Minibinder variants against a bacterial CoA-binding protein

The target was a bacterial CoA-binding protein.

Target sequence: MTDITHDPAALRDLLASARVIAVVGHSDKPTRTSYQIARFLRLVGYTVYPVNPTVAQIDGAISYPSLAAVPEPIDIVDVFRRSEHLLGVVEDAIAAQAGAVWAQLGVADSAAAARAQAAEMPIVVNTCIKVAYNQLIG

Starting binder sequence: DDDDMEGELGEFMFALLQKVERATTAEEFRALIEEFSRLKEERRGDPIAANAIQQIINVLKIKLAAQ

Here is the predicted structure of the unmutated complex.
Amino acid sequence: MTDITHDPAALRDLLASARVIAVVGHSDKPTRTSYQIARFLRLVGYTVYPVNPTVAQIDGAISYPSLAAVPEPIDIVDVFRRSEHLLGVVEDAIAAQAGAVWAQLGVADSAAAARAQAAEMPIVVNTCIKVAYNQLIG
Amino acid sequence: DDDDMEGELGEFMFALLQKVERATTAEEFRALIEEFSRLKEERRGDPIAANAIQQIINVLKIKLAAQ
Repeated sequence: MTDITHDPAALRDLLASARVIAVVGHSDKPTRTSYQIARFLRLVGYTVYPVNPTVAQIDGAISYPSLAAVPEPIDIVDVFRRSEHLLGVVEDAIAAQAGAVWAQLGVADSAAAARAQAAEMPIVVNTCIKVAYNQLIG
Repeated sequence: DDDDMEGELGEFMFALLQKVERATTAEEFRALIEEFSRLKEERRGDPIAANAIQQIINVLKIKLAAQ
């Protein structure tokens, strides 16, 4: 089963084995959710690549225009986009051979989940990665 | 530096989580559970929102049980 949202052992295994996270929709504003979650992910030891074509840099570091531009294999694609964009992000994650897609709270789309299932791409939906990390790893 | 990529729903849910993180007493946890249960009922027509709020309620219940 590729939707692992309700599988705590699978979530733990994913979070424990991952090293590289691409944050799609990463804001350059410190008050936004994506920025604060990305900061948390860096603090607990992940390598985090911002992916946001609308900004060139975040805090002086490169923001990548696409998943394809990220310079190393991606273990988790962490999605801070409105649900209507999730299918496109799943397609991009499949093309980049990412390990999994993680759609944050408020983000879920049945067509995106079906696409992930067809590609055997693990997917988490409507779930805060920080809450999951603290419950399962922390 | 346009943040229109993120949805208002995601920002709303994160704000609820921040209220949870600031709460420290059993009375505060119970009050937030009541508030968030009402917010969940208001959103019963939106399963994504209702489910997300329930996840946050469950975090509060864990914290309350640990008191």

All structures and binding outcomes described here were computed rather than measured.

Step 1. I48L, in helix 3 of the binder, ranked lower than the starting design, which remained the template (the best design so far). Ile48 had rested against target Gly106 and Ala108. Leucine kept the Gly106 contact and the backbone hydrogen bond to target Asn126, but leaned on Asn126 in place of Ala108. As the two side chains are isomers, the result suggested that this loop surface was sensitive to where the chain branched.

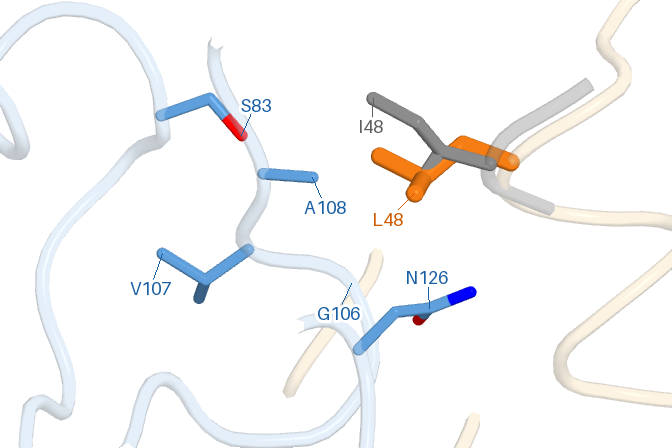
The I48L site with target Gly106, Ala108 and Asn126, showing the old side chain in gray, the new one in orange and target residues in blue. In every panel, a dashed line is a polar contact in that particular model; the description keeps to bonds found in a majority of the models.

Step 2. With M5P, in the binder's N-terminal loop, the modelled interface deteriorated, and the mutation was dropped. Met5 had lain against target Gly25 and Arg81 and shared a main-chain hydrogen bond with Arg82. Proline lost all of these and only grazed Arg82. Its ring restricts the backbone and removes the amide hydrogen, either of which could have prevented the two loops from pairing.

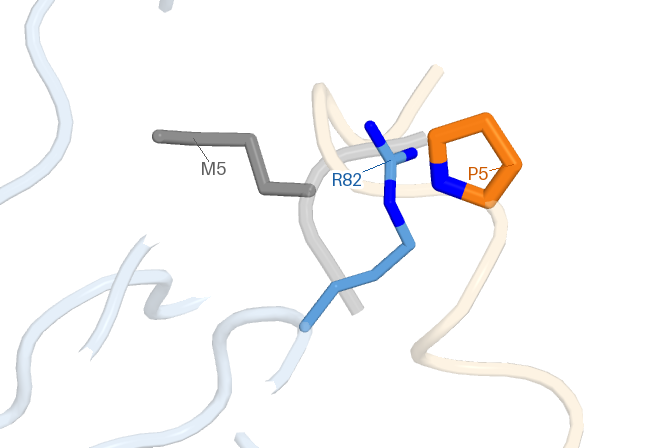
M5P beside target Arg82, with the old binder superimposed on the new pose.

Step 3. M5H ranked about level with the template and was not adopted. Histidine preserved the main-chain bond to target Arg82 but gave up the packing against Gly25 and Arg81, while binder Glu6 lost its hydrogen bond to the backbone of target Ser34. Taken with the proline result, this implied that backbone pairing mattered more here than methionine's side-chain contacts.

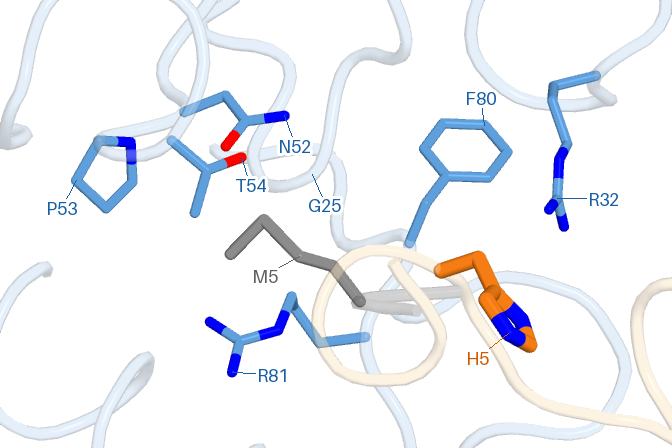
M5H among target Gly25, Asn52, Phe80 and Arg81.

Step 4. The modelled interaction got weaker with M5F, so Met5 stayed. Phenylalanine retained the contacts with target Gly25 and Arg81 and the main-chain bond to Arg82, and it also reached Asn52, Pro53 and Thr54. These contacts did not explain the decline, although a rigid, nonpolar ring may have fitted awkwardly among largely polar loop residues.

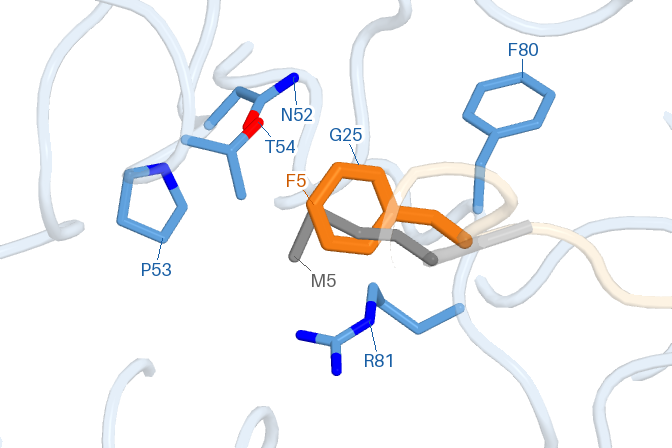
M5F with target Gly25, Asn52, Pro53, Thr54 and Arg81.

Step 5. M5E left the ranking essentially unchanged, and the template was kept. Glutamate lost the contact with target Gly25, but still lay along Arg81, now with a salt bridge, and maintained the backbone bond to Arg82. The charge pair may have done no more than offset the lost packing and the cost of drawing a carboxylate out of water.

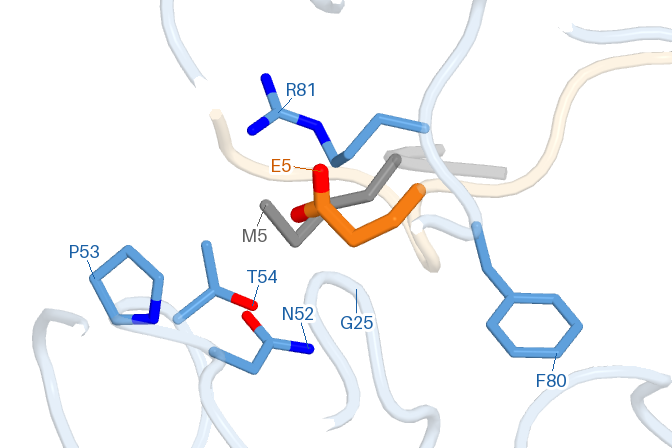
M5E near target Gly25, Asn52 and Arg81.

Step 6. Q55L, in binder helix 3, made no appreciable difference to the ranking and was not carried forward. Gln55 had hydrogen-bonded to the backbone of target Asn126, whereas leucine sat against neighbouring Thr127. A polar bond had apparently been traded for a small nonpolar contact of similar worth.

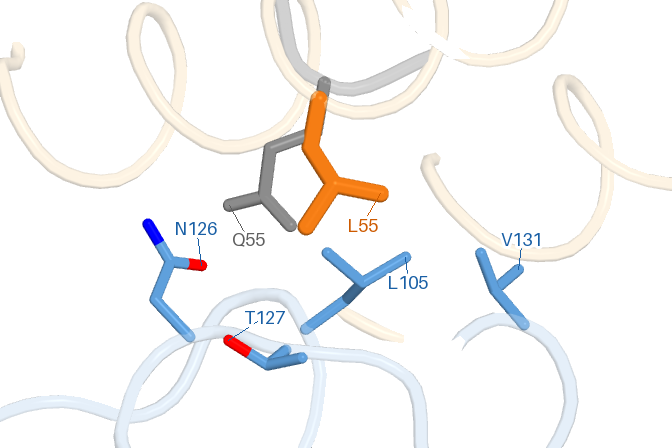
Q55L facing target Leu105, Asn126, Thr127 and Val131.

Step 7. F14I, in binder helix 1, ranked far lower and was discarded. Phe14 had covered Thr33, Gln36 and Ile37 on a target helix. The isoleucine variant could not be placed reliably on the target, so its contacts were uncertain. A shorter, branched side chain probably could not replace the broad face of the aromatic ring.

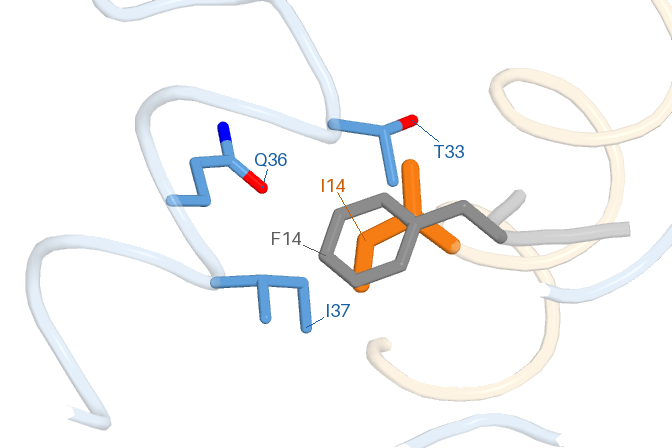
The F14I site with target Thr33, Gln36 and Ile37.

Step 8. The modelled interface deteriorated sharply with L17E, also in binder helix 1, and the template stood. Leu17 had nestled against target Leu105, Cys128 and Val131, while glutamate made only glancing contact with Thr33 and Leu105. Placing a charge at this hydrophobic patch likely sacrificed packing and left the carboxylate without a partner.

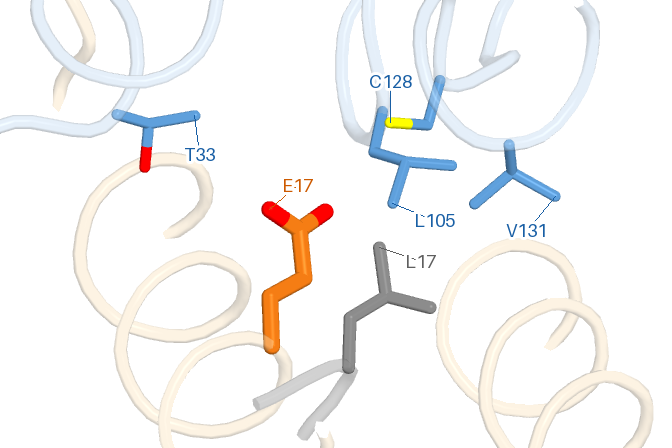
L17E with target Thr33, Leu105, Cys128 and Val131.

Step 9. E21L, a turn further along binder helix 1, made the modelled interaction much weaker and was rejected. Glu21 had formed a salt bridge with Lys130 on a target helix, a residue that leucine scarcely reached. A new hydrogen bond from binder Glu6 to the backbone of target Thr33 did not compensate. The size of the decline pointed to the charge pair as an important anchor.

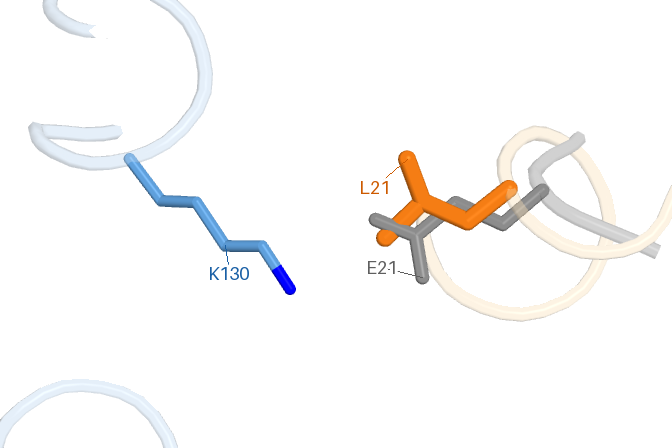
E21L opposite target Lys130.

Step 10. With A52G, in binder helix 3, the modelled interface improved, and this variant became the template. Alanine and glycine both made only marginal contact with target Leu105 and Asn126, although elsewhere binder Glu6 gained packing against target Arg32. The local contacts offered no explanation. Removing the methyl group may have let the helix settle more comfortably on the target, despite glycine's usual cost to helix stability.

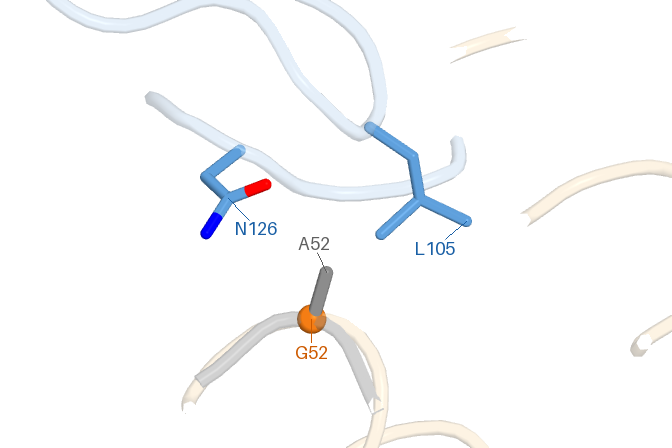
A52G next to target Leu105 and Asn126.

Step 11. L17P ranked far below the new template and was set aside. Leucine had engaged target Leu105, Cys128 and Val131, but the proline variant yielded no dependable binding arrangement. Proline interrupts helical hydrogen bonding, so it probably distorted binder helix 1 as well as removing the side chain that covered this patch.

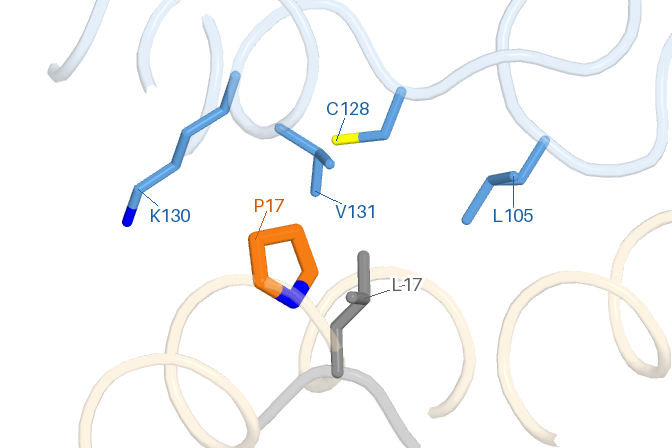
The L17P site with target Leu105, Cys128, Lys130 and Val131.

Step 12. E6Y, in the binder's N-terminal loop, strengthened the modelled interaction and joined A52G in the template. Glu6 had contacted target Arg32, Ser34 and Phe80, with hydrogen bonds to Ser34. Tyrosine instead lay among target Thr33, Phe80, Gln104, Leu105 and Val107 and hydrogen-bonded to the Leu105 backbone. A ring tipped with a hydroxyl plausibly suited a site that combined nonpolar side chains with an available backbone group. Elsewhere, binder Asp2, Asp3 and Ile56 gained packing against target Thr54, Lys29 and Leu105, respectively. Binder Asp2 moved away from the like charge of target Asp28 but lost a salt bridge to Lys29, and binder Glu11 no longer rested on target Arg32.

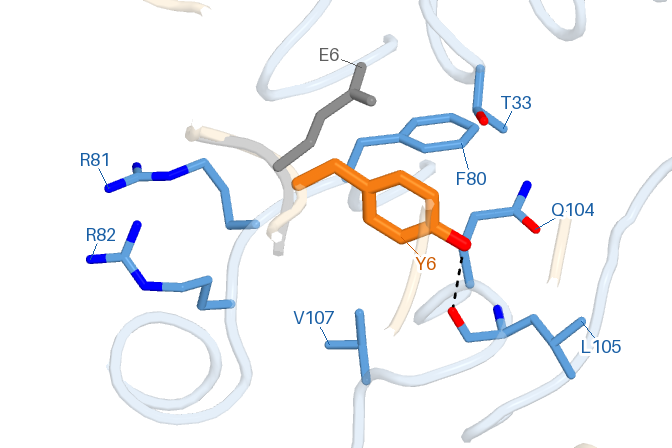
E6Y among target Thr33, Phe80, Gln104, Leu105 and Val107.

Step 13. The ranking held steady with D2Y, near the binder's N-terminus, and the mutation was not retained. Asp2 had hydrogen-bonded to target Asn52 and Thr54 and leaned on the latter. Tyrosine lost those bonds and lay against Pro53 and Thr54, in what appeared to be an even exchange of polar contacts for packing.

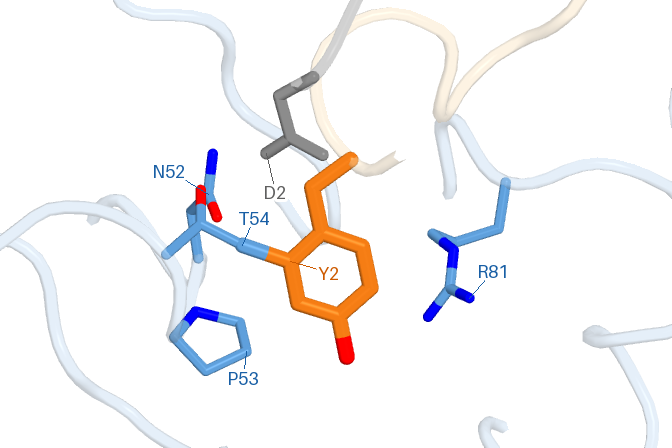
D2Y with target Asn52, Pro53 and Thr54.

Step 14. M5Q ranked on a par with the template, which kept its methionine. Met5 by then contacted target Gly25, Asn52 and Arg81. Glutamine preserved the Gly25 and Arg81 packing, met Asn52 through a hydrogen bond and maintained the main-chain bond to Arg82. Like histidine and glutamate, it indicated that this position did not require a hydrophobic side chain.

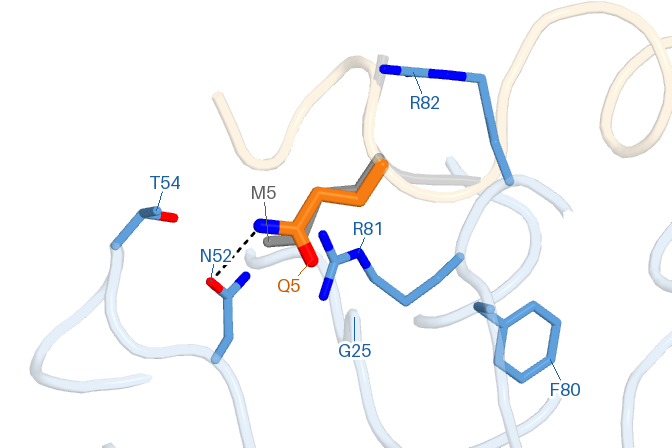
M5Q with target Gly25, Asn52, Arg81 and Arg82.

Step 15. Y6D weakened the modelled interaction, so Tyr6 remained. Aspartate touched target Phe80 and formed a salt bridge with Arg32, but lacked tyrosine's contacts with Thr33, Gln104, Leu105 and Val107. Binder Glu11 gained its own salt bridge to target Arg32 and packing against Arg32 and Thr33. Meanwhile, binder Asp2 and Ile56 lost their packing against target Thr54 and Leu105, and binder Asp3 lost a salt bridge to target Lys29. The added charge pairs seemed a poor substitute for filling the site with a ring.

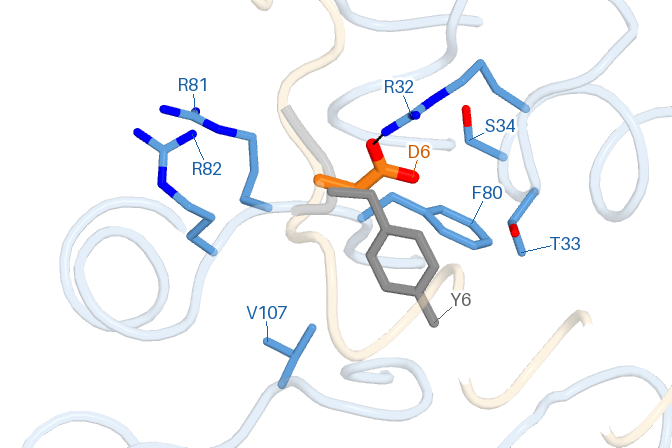
Y6D with target Arg32, Thr33, Phe80 and Val107.

Step 16. D1R, at the very start of the binder, ranked about the same and was not taken up. Asp1 had no consistent target contact in this template, and arginine merely brushed target Lys29. Binder Asp2 also lost its packing against target Thr54. Tolerance of a charge reversal suggested that the terminal residue contributed little.

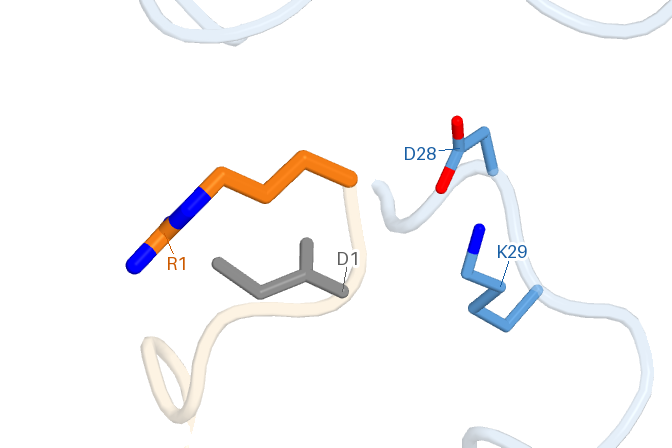
D1R near target Asp28 and Lys29, with the old binder superimposed on the new pose.

Step 17. Q55F, in binder helix 3, ranked higher and entered the template. Phenylalanine replaced glutamine's hydrogen bond to the target Asn126 backbone with packing across Leu105, Thr127, Cys128 and Val131. The gain came although binder Asp2 lost its packing against target Thr54 and binder Gln18 lost its hydrogen bond to target Gln36. Leucine, tested on an earlier template, had engaged only Thr127, so the ring's advantage probably lay in reaching the hydrophobic patch also used by binder Leu17.

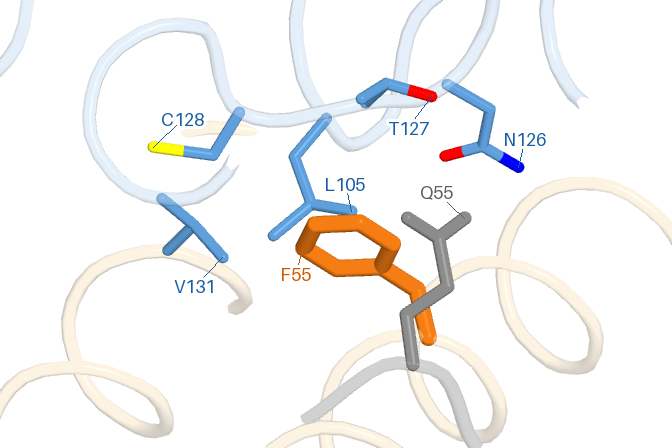
Q55F with target Leu105, Asn126, Thr127, Cys128 and Val131.

The best design overall combined E6Y, A52G and Q55F. It ranked far higher than the starting design, and its interface was predicted with confidence.

Final binder sequence: DDDDMYGELGEFMFALLQKVERATTAEEFRALIEEFSRLKEERRGDPIAANGIQFIINVLKIKLAAQ

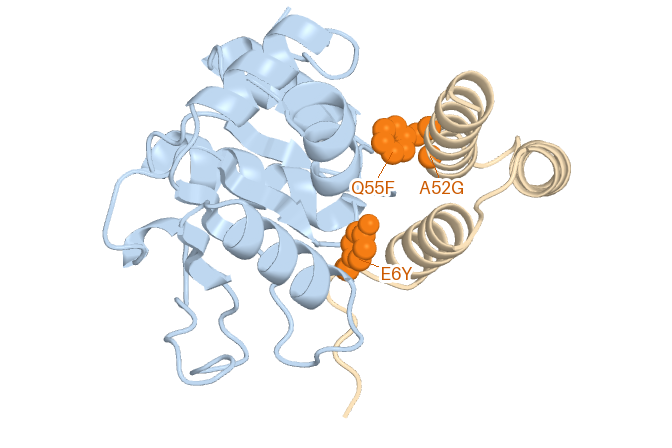
The whole final complex, with the target in pale blue, the binder in pale orange and the side chains changed by E6Y, A52G and Q55F as orange spheres.

The predictions favored a binder that covered the target's Leu105, Cys128 and Val131 patch with nonpolar side chains: leucine at binder position 17 and an aromatic ring at 55, with binder Met13 and Ile56 also meeting Leu105. In helix 1, they strongly favored Phe14 against target Thr33 and Ile37, and an acidic Glu21 opposite target Lys130. In helix 3, they preferred isoleucine to leucine at 48 and, for less clear reasons, glycine to alanine at 52. In the N-terminal loop, they favored tyrosine at 6, reaching target Phe80 and Val107 and bonding to the Leu105 backbone, and a residue at 5 whose main chain could pair with target Arg82. Methionine, histidine, glutamate and glutamine served about equally at 5, and positions 1 and 2 tolerated the mutations tried.

The binder changes most strongly disfavored were a charge or proline at 17, isoleucine in place of the ring at 14, and leucine in place of the acid at 21. The predictions also argued against proline or phenylalanine at 5 and an acidic side chain at 6.